# Side-chain requirements of a minibinder against a peptidoglycan-recognition protein

The target was a peptidoglycan-recognition protein from Hymenoptera.

Target sequence: MTLMWASSKIYLVAALCFSLFNFSNAVSFTDCPNIIERSQWGAKRWKEVNYLVTPLLYVIIHHTATPECNSFSSCADIVKNIQKYHMNDLKWFDIGHSFMIGGDGNVYEGTGWSMEGAHTYGYNKKSISIAFIGNYQHSYRNSTVEINIEKIPTEASLIAARDLIECGKSQGYLRQNVKVIGARQVTSTLSPGDQLYARVQTWPEWTAIAK

Starting minibinder: MTDEEIKEELKDFKSAEDYIDFLRVQYPNFVNNPDKQSPESEERAKELKQILKDEEKIEELYEMKN

Predicted starting complex, target first:
């Protein structure tokens, strides 16, 4: 009698846990991309920080205008060098971008969802940035040159950016009606470069007019 | 920045144009967040602006970087 009772209770608990687990999985429609945390790429600690008030209104798309990368090792090195350049050469308190995305499809955590970045004048308090590692501006040299040279973001990086935005909405960091813009729309810059900007303009959240 | 420092940075780029694009990205980032920066940040932005005024010199340094 005691073993049968214990077996019945174990089965009932297992069935309940299975049902709750299945319901949770069935409702979860968005997986966050693989996010490489600051410690994983060897970030230096920030000097000072202000915190964001979420959910945020904007996502600002940048490029780093650095060389591209296609592996964790090369991407992590580039991200470390960007942080060094921002903190040591520009004398900033931290890396300026919220997230960076390599051609490897990994998302590298900069200031993240909660710390105010230094990326876009007038938008740092109400946005995160996503900076694609690489230079996605058309190349030119002398009059008739290089109009056909195109620098195209990898499909893996574009998928990771889409997944990160959906993750931000589902976790409450971004508004459901968040607006996505290229940095060139609101500051004097070519960022995120012509080829990447053309892709961003196809996104459902993209808006021509930002405030 | 010295010419030698610029030549060292240029080694990581496929062209002087790519390096110029890189520097131009850095300049807007400084002016976009002045209240989270030191006074040295403003001086550095002025230096970058001066470097960017002479693209021909950057091309020459690119050819001499090795």
């Amino acid at each position: 009698m005691t073993l049968m009772w214990a077996s019945s209770k174990i089965y009932l608990v297992a069935a309940l846990c299975f049902s709750l687990f299945n319901f949770s999985n069935a409702v979860s429609f968005t997986d966050c991309p693989n996010i490489i945390e600051r410690s994983q790429w060897g970030a230096k600690r920030w000097k000072e920080v202000n915190y964001l008030v979420t959910p945020l209104l904007y996502v600002i798309i940048h490029h780093t205008a650095t060389p591209e990368c296609n592996s964790f090792s090369s991407c992590a090195d580039i991200v470390k060098n960007i942080q060094k350049y921002h903190m040591n050469d520009l004398k900033w308190f931290d890396i300026g971008h919220s997230f960076m995305i390599g051609g490897d499809g990994n998302v590298y955590e900069g200031t993240g969802w909660s710390m105010e970045g230094a990326h876009t004048y007038g938008y740092n308090k109400k946005s995160i940035s996503i900076a694609f590692i690489g230079n996605y501006q058309h190349s030119y040299r002398n009059s008739t040159v290089e109009i056909n040279i195109e620098k195209i973001p990898t499909e893996a990086s574009l998928i990771a950016a889409r997944d990160l935005i959906e993750c931000g909405k589902s976790q409450g960091y971004l508004r459901q009606n968040v607006k996505v813009i290229g940095a060139r729309q609101v500051t004097s810059t070519l960022s995120p470069g012509d080829q990447l900007y053309a892709r961003v303009q196809t996104w459902p959240e993209w808006t021509a007019i930002a405030k | 920045m010295t010419d030698e420092e610029i030549k060292e940075e240029l080694k990581d780029f496929k062209s002087a144009e790519d390096y110029i694009d890189f520097l131009r990205v850095q300049y807007p980032n400084f002016v976009n967040n002045p209240d989270k920066q030191s006074p040295e940040s403003e001086e550095r932005a002025k230096e970058l602006k001066q470097i960017l005024k002479d693209e021909e010199k950057i091309e020459e340094l690119y050819e001499m970087k090795n």

All structures and changes in binding described here were predicted computationally, not observed in experiments.

## The binder's second helix

The first substitution, V25N, replaced a binder valine that rested against Ala65 of the target. Predicted binding was greatly reduced, and the starting design remained the parent. The variant could not be placed reliably on the target, perhaps because a polar amide is costly to bury beside an alanine methyl group.

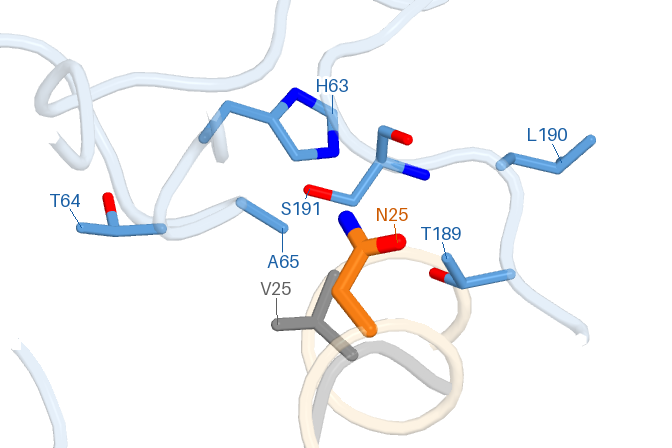
V25N overlaid on the parent's pose near target Thr64, Ala65 and Thr189, with the old side chain gray, the new one orange and target residues blue. Here and below, any dashes link polar atoms that lie close in one sampled model; the description keeps to bonds found in a majority of the models.

Binder Gln26 lay against target Tyr85 and hydrogen-bonded to His86. Its substitution in Q26V reduced predicted binding. Valine touched target Tyr85 and Leu90 but could not form the hydrogen bond, and its short, β-branched side chain may also have suited the helix less well.

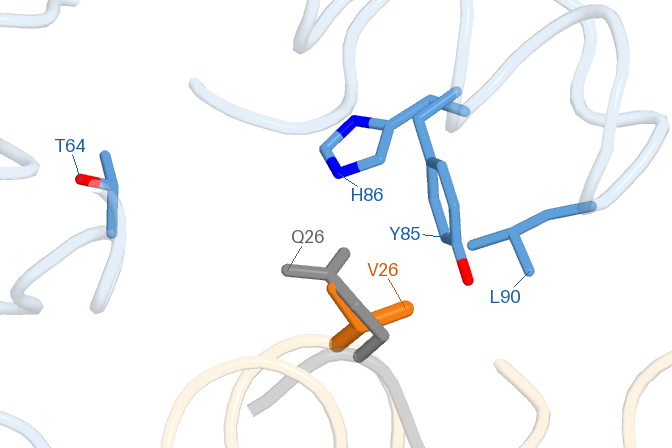
Q26V beside target Tyr85, His86 and Leu90.

P28D exchanged a helical proline in contact with target Thr189 for aspartate. Predicted binding improved greatly, and this variant became the parent. Asp28 kept the contact and added a hydrogen bond to Thr189, while binder Phe13 reached target Thr66 and the backbone of binder Asn32 bonded to that of target Tyr121. Both the new polar bond and the release of proline's backbone constraint may have helped.

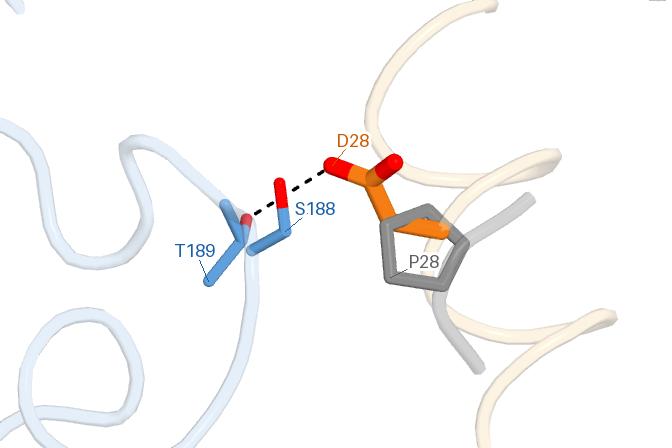
P28D with target Ser188 and Thr189.

In E17V, the binder gave up a glutamate that hydrogen-bonded to target Ser139 and leaned on Arg141. The substitution reduced predicted binding. Valine only grazed target Arg141 and Thr144, and may have been a poor fit for a helical position in polar surroundings.

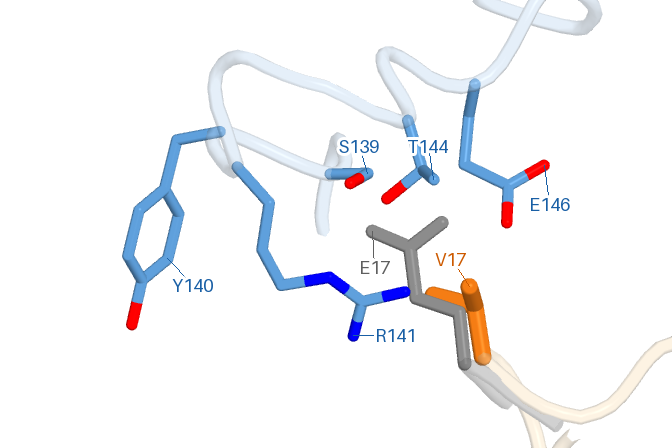
E17V near target Ser139, Arg141 and Thr144.

## Around target Leu90 and Tyr121

S38T and R44K were introduced together. Binder Ser38, in a loop, brushed target Lys91, while Arg44, in the third helix, hydrogen-bonded to target Tyr85. The pair improved predicted binding and was carried forward. Thr38 lightly touched target Leu90 and Lys91, and Lys44 settled against Tyr85 and Asp89. A positive charge near that aspartate was plausibly favorable, although neither substitution was tested alone.

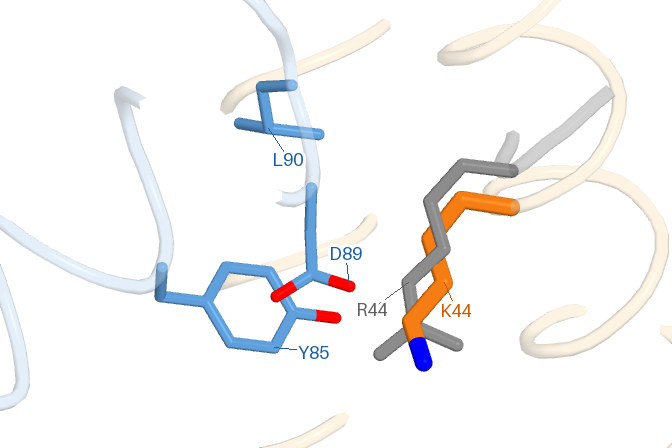
R44K beside target Tyr85, Asp89 and Leu90.

S41L enlarged a serine of the binder's third helix that sat against target Leu90. Predicted binding was sharply reduced. Leucine touched the same residue, so the contacts did not explain the loss, though there may have been too little room for it.

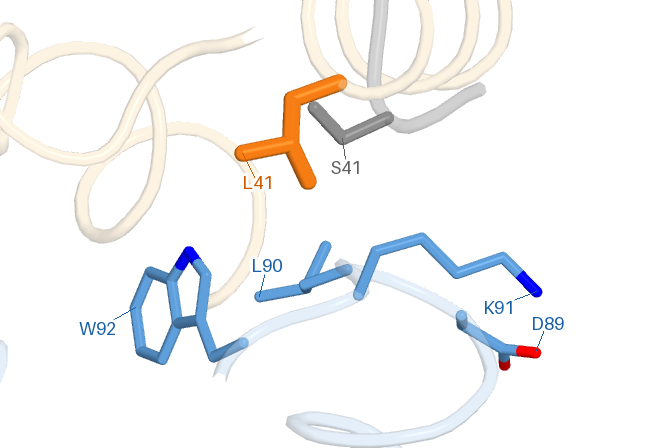
S41L facing target Leu90, Lys91 and Trp92.

The next variant, N32L, altered a binder asparagine that contacted target Thr187 and shared a backbone hydrogen bond with Tyr121. A large reduction in predicted binding followed. Leucine lay against target Thr187 and Ser188, but the Tyr121 bond disappeared, and binder Lys44 lost contact with target Tyr85. Asparagine may have supported a backbone arrangement that leucine did not.

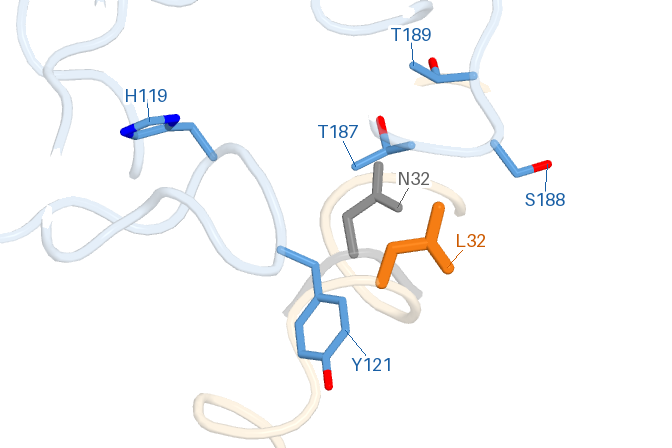
N32L among target Tyr121, Thr187 and Ser188.

Binder Phe30, which only skimmed target Leu90, became isoleucine in F30I. Predicted binding improved, making this variant the new parent. Ile30 packed against Leu90, suggesting that the smaller aliphatic group fitted there more closely. Nearby, binder Asn32 gained a hydrogen bond to the backbone of target Ser188, Asn33 met target His119, and the Lys36 backbone bonded to target Trp92. Binder Asn29, however, lost its contacts with target His86 and Trp92.

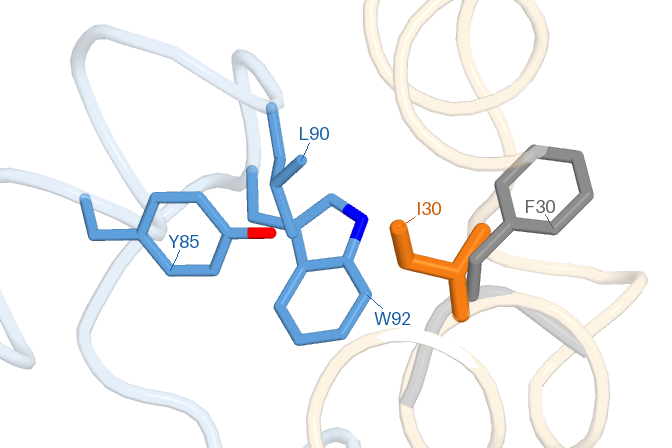
F30I with target Tyr85, Leu90 and Trp92.

## The second helix and its flanking segments

D18N and F22V were combined in one variant. Binder Asp18 had hydrogen-bonded to target Asn135 and formed a salt bridge with Lys151, while Phe22 had covered target Ala65 and Thr66. Together the substitutions strongly reduced predicted binding. Asn18 scarcely reached Lys151, Val22 kept only glancing contact with Ala65 and Thr66, and binder Phe13 came away from target Thr66 and Pro67. Lost charge, lost hydrophobic bulk or both could have been responsible.

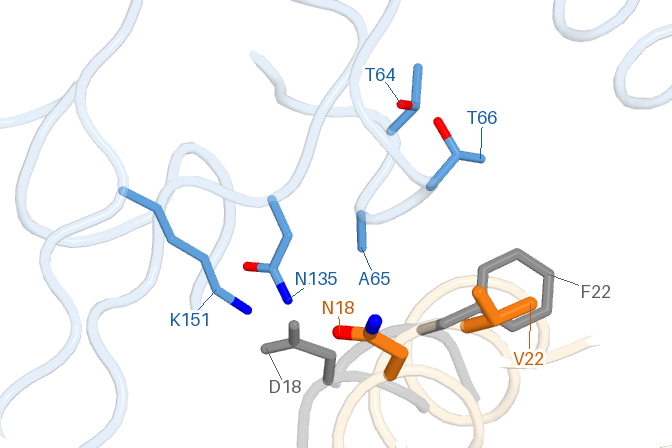
F22V and D18N near target Ala65, Thr66, Asn135 and Lys151.

R24H changed a second-helix arginine that had no stable contact with the target. Predicted binding was essentially unchanged, and the parent was retained. Histidine also found no lasting partner, consistent with a position that contributed little to the interface.

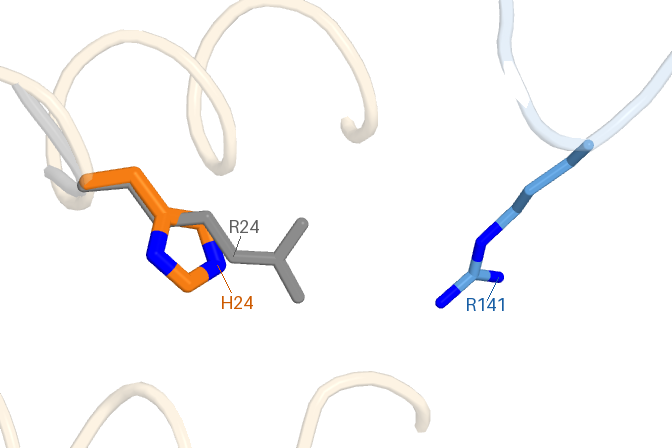
R24H shown with target Arg141.

Binder Lys36, the loop residue replaced in K36M, formed a salt bridge with target Glu116, touched Ala118 and bonded through its backbone to Trp92. Predicted binding stayed about the same, and the substitution was not kept. Methionine preserved the backbone bond and lay against target Trp92 and Phe93, so hydrophobic packing may have offset the missing salt bridge.

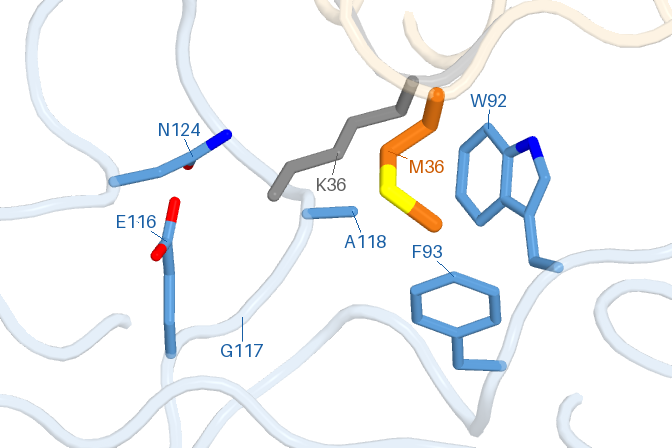
K36M among target Trp92, Phe93, Glu116 and Ala118.

E17K reversed the charge of binder Glu17, which in this parent rested on target Ser139. The change left predicted binding much as it was and was not adopted. Lysine made no persistent contact, implying that the Ser139 contact was dispensable and that the earlier loss with valine reflected its shape or hydrophobicity.

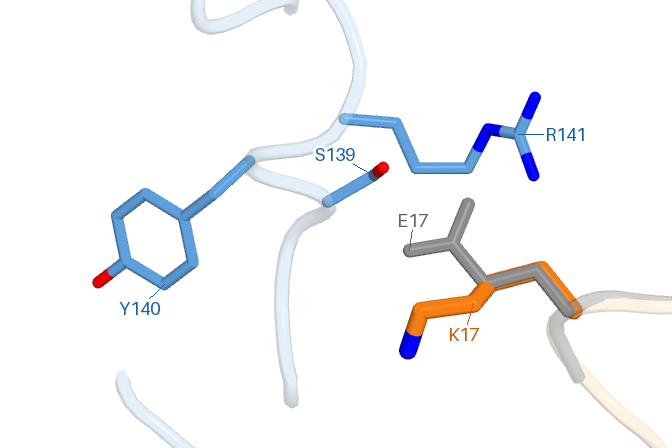
E17K near target Ser139, Tyr140 and Arg141.

F13L and S41R jointly replaced a binder loop phenylalanine lying on target Thr66 and Pro67 and the serine next to target Leu90. Predicted binding was greatly reduced. Leu13 retained only Pro67, while Arg41 hydrogen-bonded to the target backbone at Leu90 and Lys91 and pressed against Lys91 and Trp92. Elsewhere, hydrogen bonds to target Asn135 and His119 were lost. Either removal of the ring or added bulk at position 41 might have outweighed the new bonds.

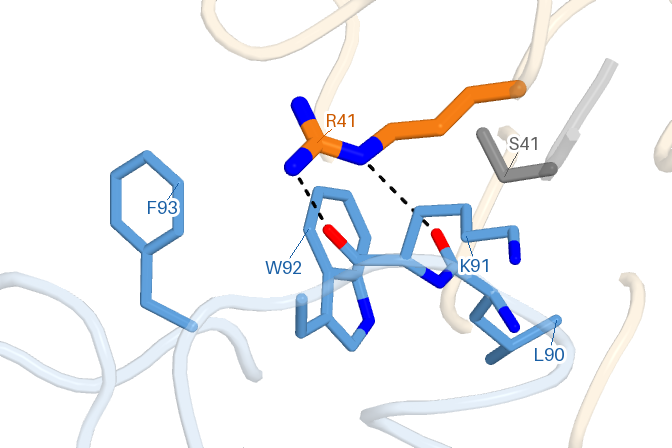
S41R beside target Leu90, Lys91 and Trp92.

R24Q placed glutamine at binder Arg24, which still lacked a steady target partner. There was no appreciable change in predicted binding, so the parent stood. Like histidine, glutamine did not engage the target, again suggesting a tolerant position.

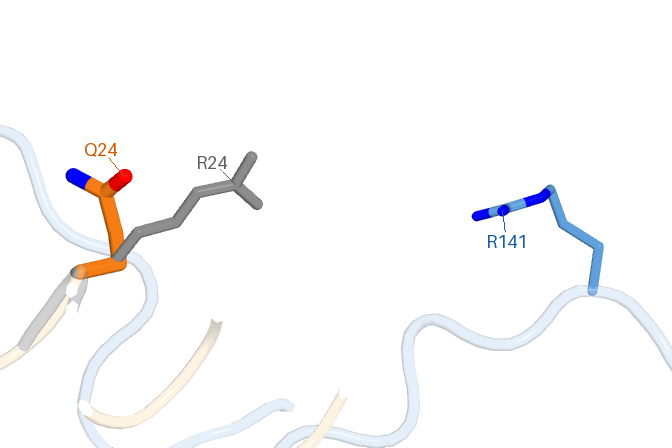
R24Q shown with target Arg141.

F22L was paired with Q26R, altering the binder phenylalanine on target Ala65 and Thr66 and the glutamine on target Tyr85. Predicted binding was about unchanged, and neither substitution was carried forward. Both new side chains kept those contacts. Leucine probably supplied enough hydrophobic reach, and arginine's long chain could lie along the tyrosine, although opposing effects could not be excluded.

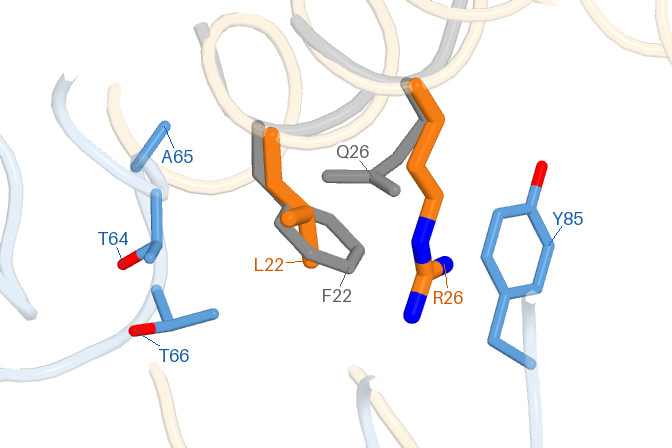
F22L and Q26R with target Ala65, Thr66 and Tyr85.

F13I, made alone, removed the binder ring that spanned target Thr66 and Pro67. It reduced predicted binding markedly. Isoleucine, like leucine before it, held only Pro67, and new contacts elsewhere with target His86 and Trp92 did not compensate. A broad aromatic face appeared to be needed to cover both residues.

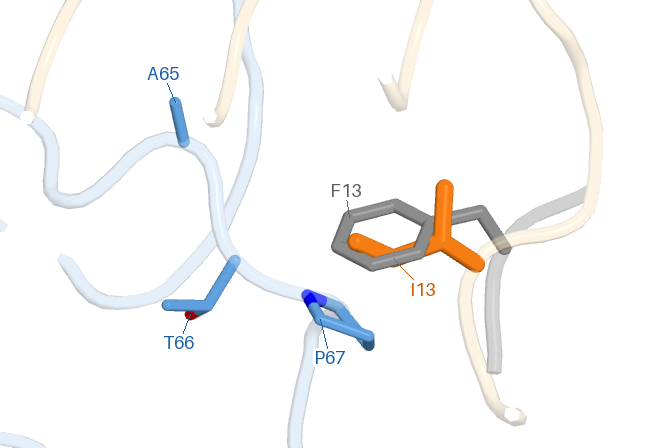
F13I against target Ala65, Thr66 and Pro67.

D21G and P34K together replaced a binder aspartate hydrogen-bonded to target Asn135 and a loop proline touching target Tyr121. Predicted binding remained similar, and the parent was kept. Gly21 barely met target Ala65 and Tyr140, and binder Asp18 also lost its bond to Asn135, while Lys34 maintained the Tyr121 contact. Either the Asn135 bonds mattered little, or new contacts with target Tyr121, Asn124 and Tyr140 balanced their loss.

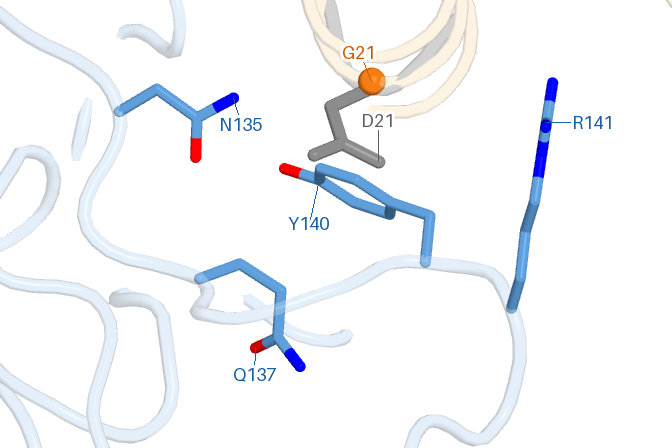
D21G near target Asn135, Gln137 and Tyr140.

## The interface as a whole

The best design carried P28D, F30I, S38T and R44K. Its interface was modelled with confidence, and its predicted binding was greatly improved over that of the starting minibinder.

Final sequence: MTDEEIKEELKDFKSAEDYIDFLRVQYDNIVNNPDKQTPESEEKAKELKQILKDEEKIEELYEMKN

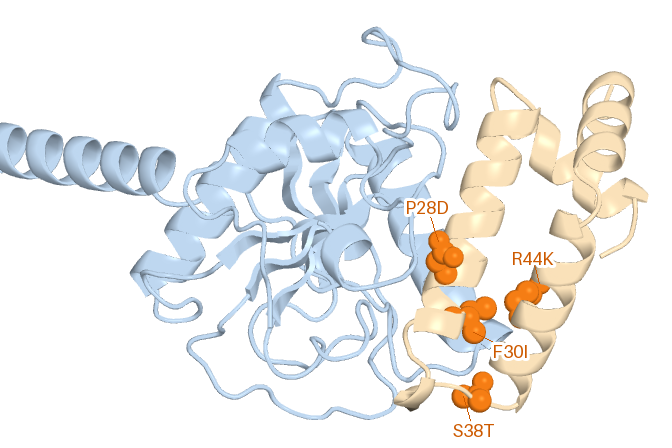
The final complex, with the target pale blue, the binder pale orange and the side chains that differ from the start as orange spheres.

The predictions favored hydrophobic cover for the target's Ala65–Pro67 loop, supplied by an aromatic ring at binder position 13, phenylalanine or possibly leucine at 22, and valine at 25. Around target Tyr85 and Leu90, they favored a long side chain at 26, isoleucine at 30, a small serine at 41, and Thr38 with Lys44 as a pair. The preferred polar anchors were binder Asp28, bonded to target Thr189, and Asn32, linking target Tyr121 and Ser188. The salt bridge from binder Asp18 to target Lys151 may also have contributed, but was never tested alone.

Binder positions 24 and 36 tolerated the substitutions tried, as did 21 and 34 when changed together, and position 17 accepted either charge. The predictions argued against valine at 17 or 26, a polar amide at 25, proline at 28, leucine at 32, bulk at 41, an aliphatic replacement for Phe13, and neutralizing Asp18 while shrinking Phe22.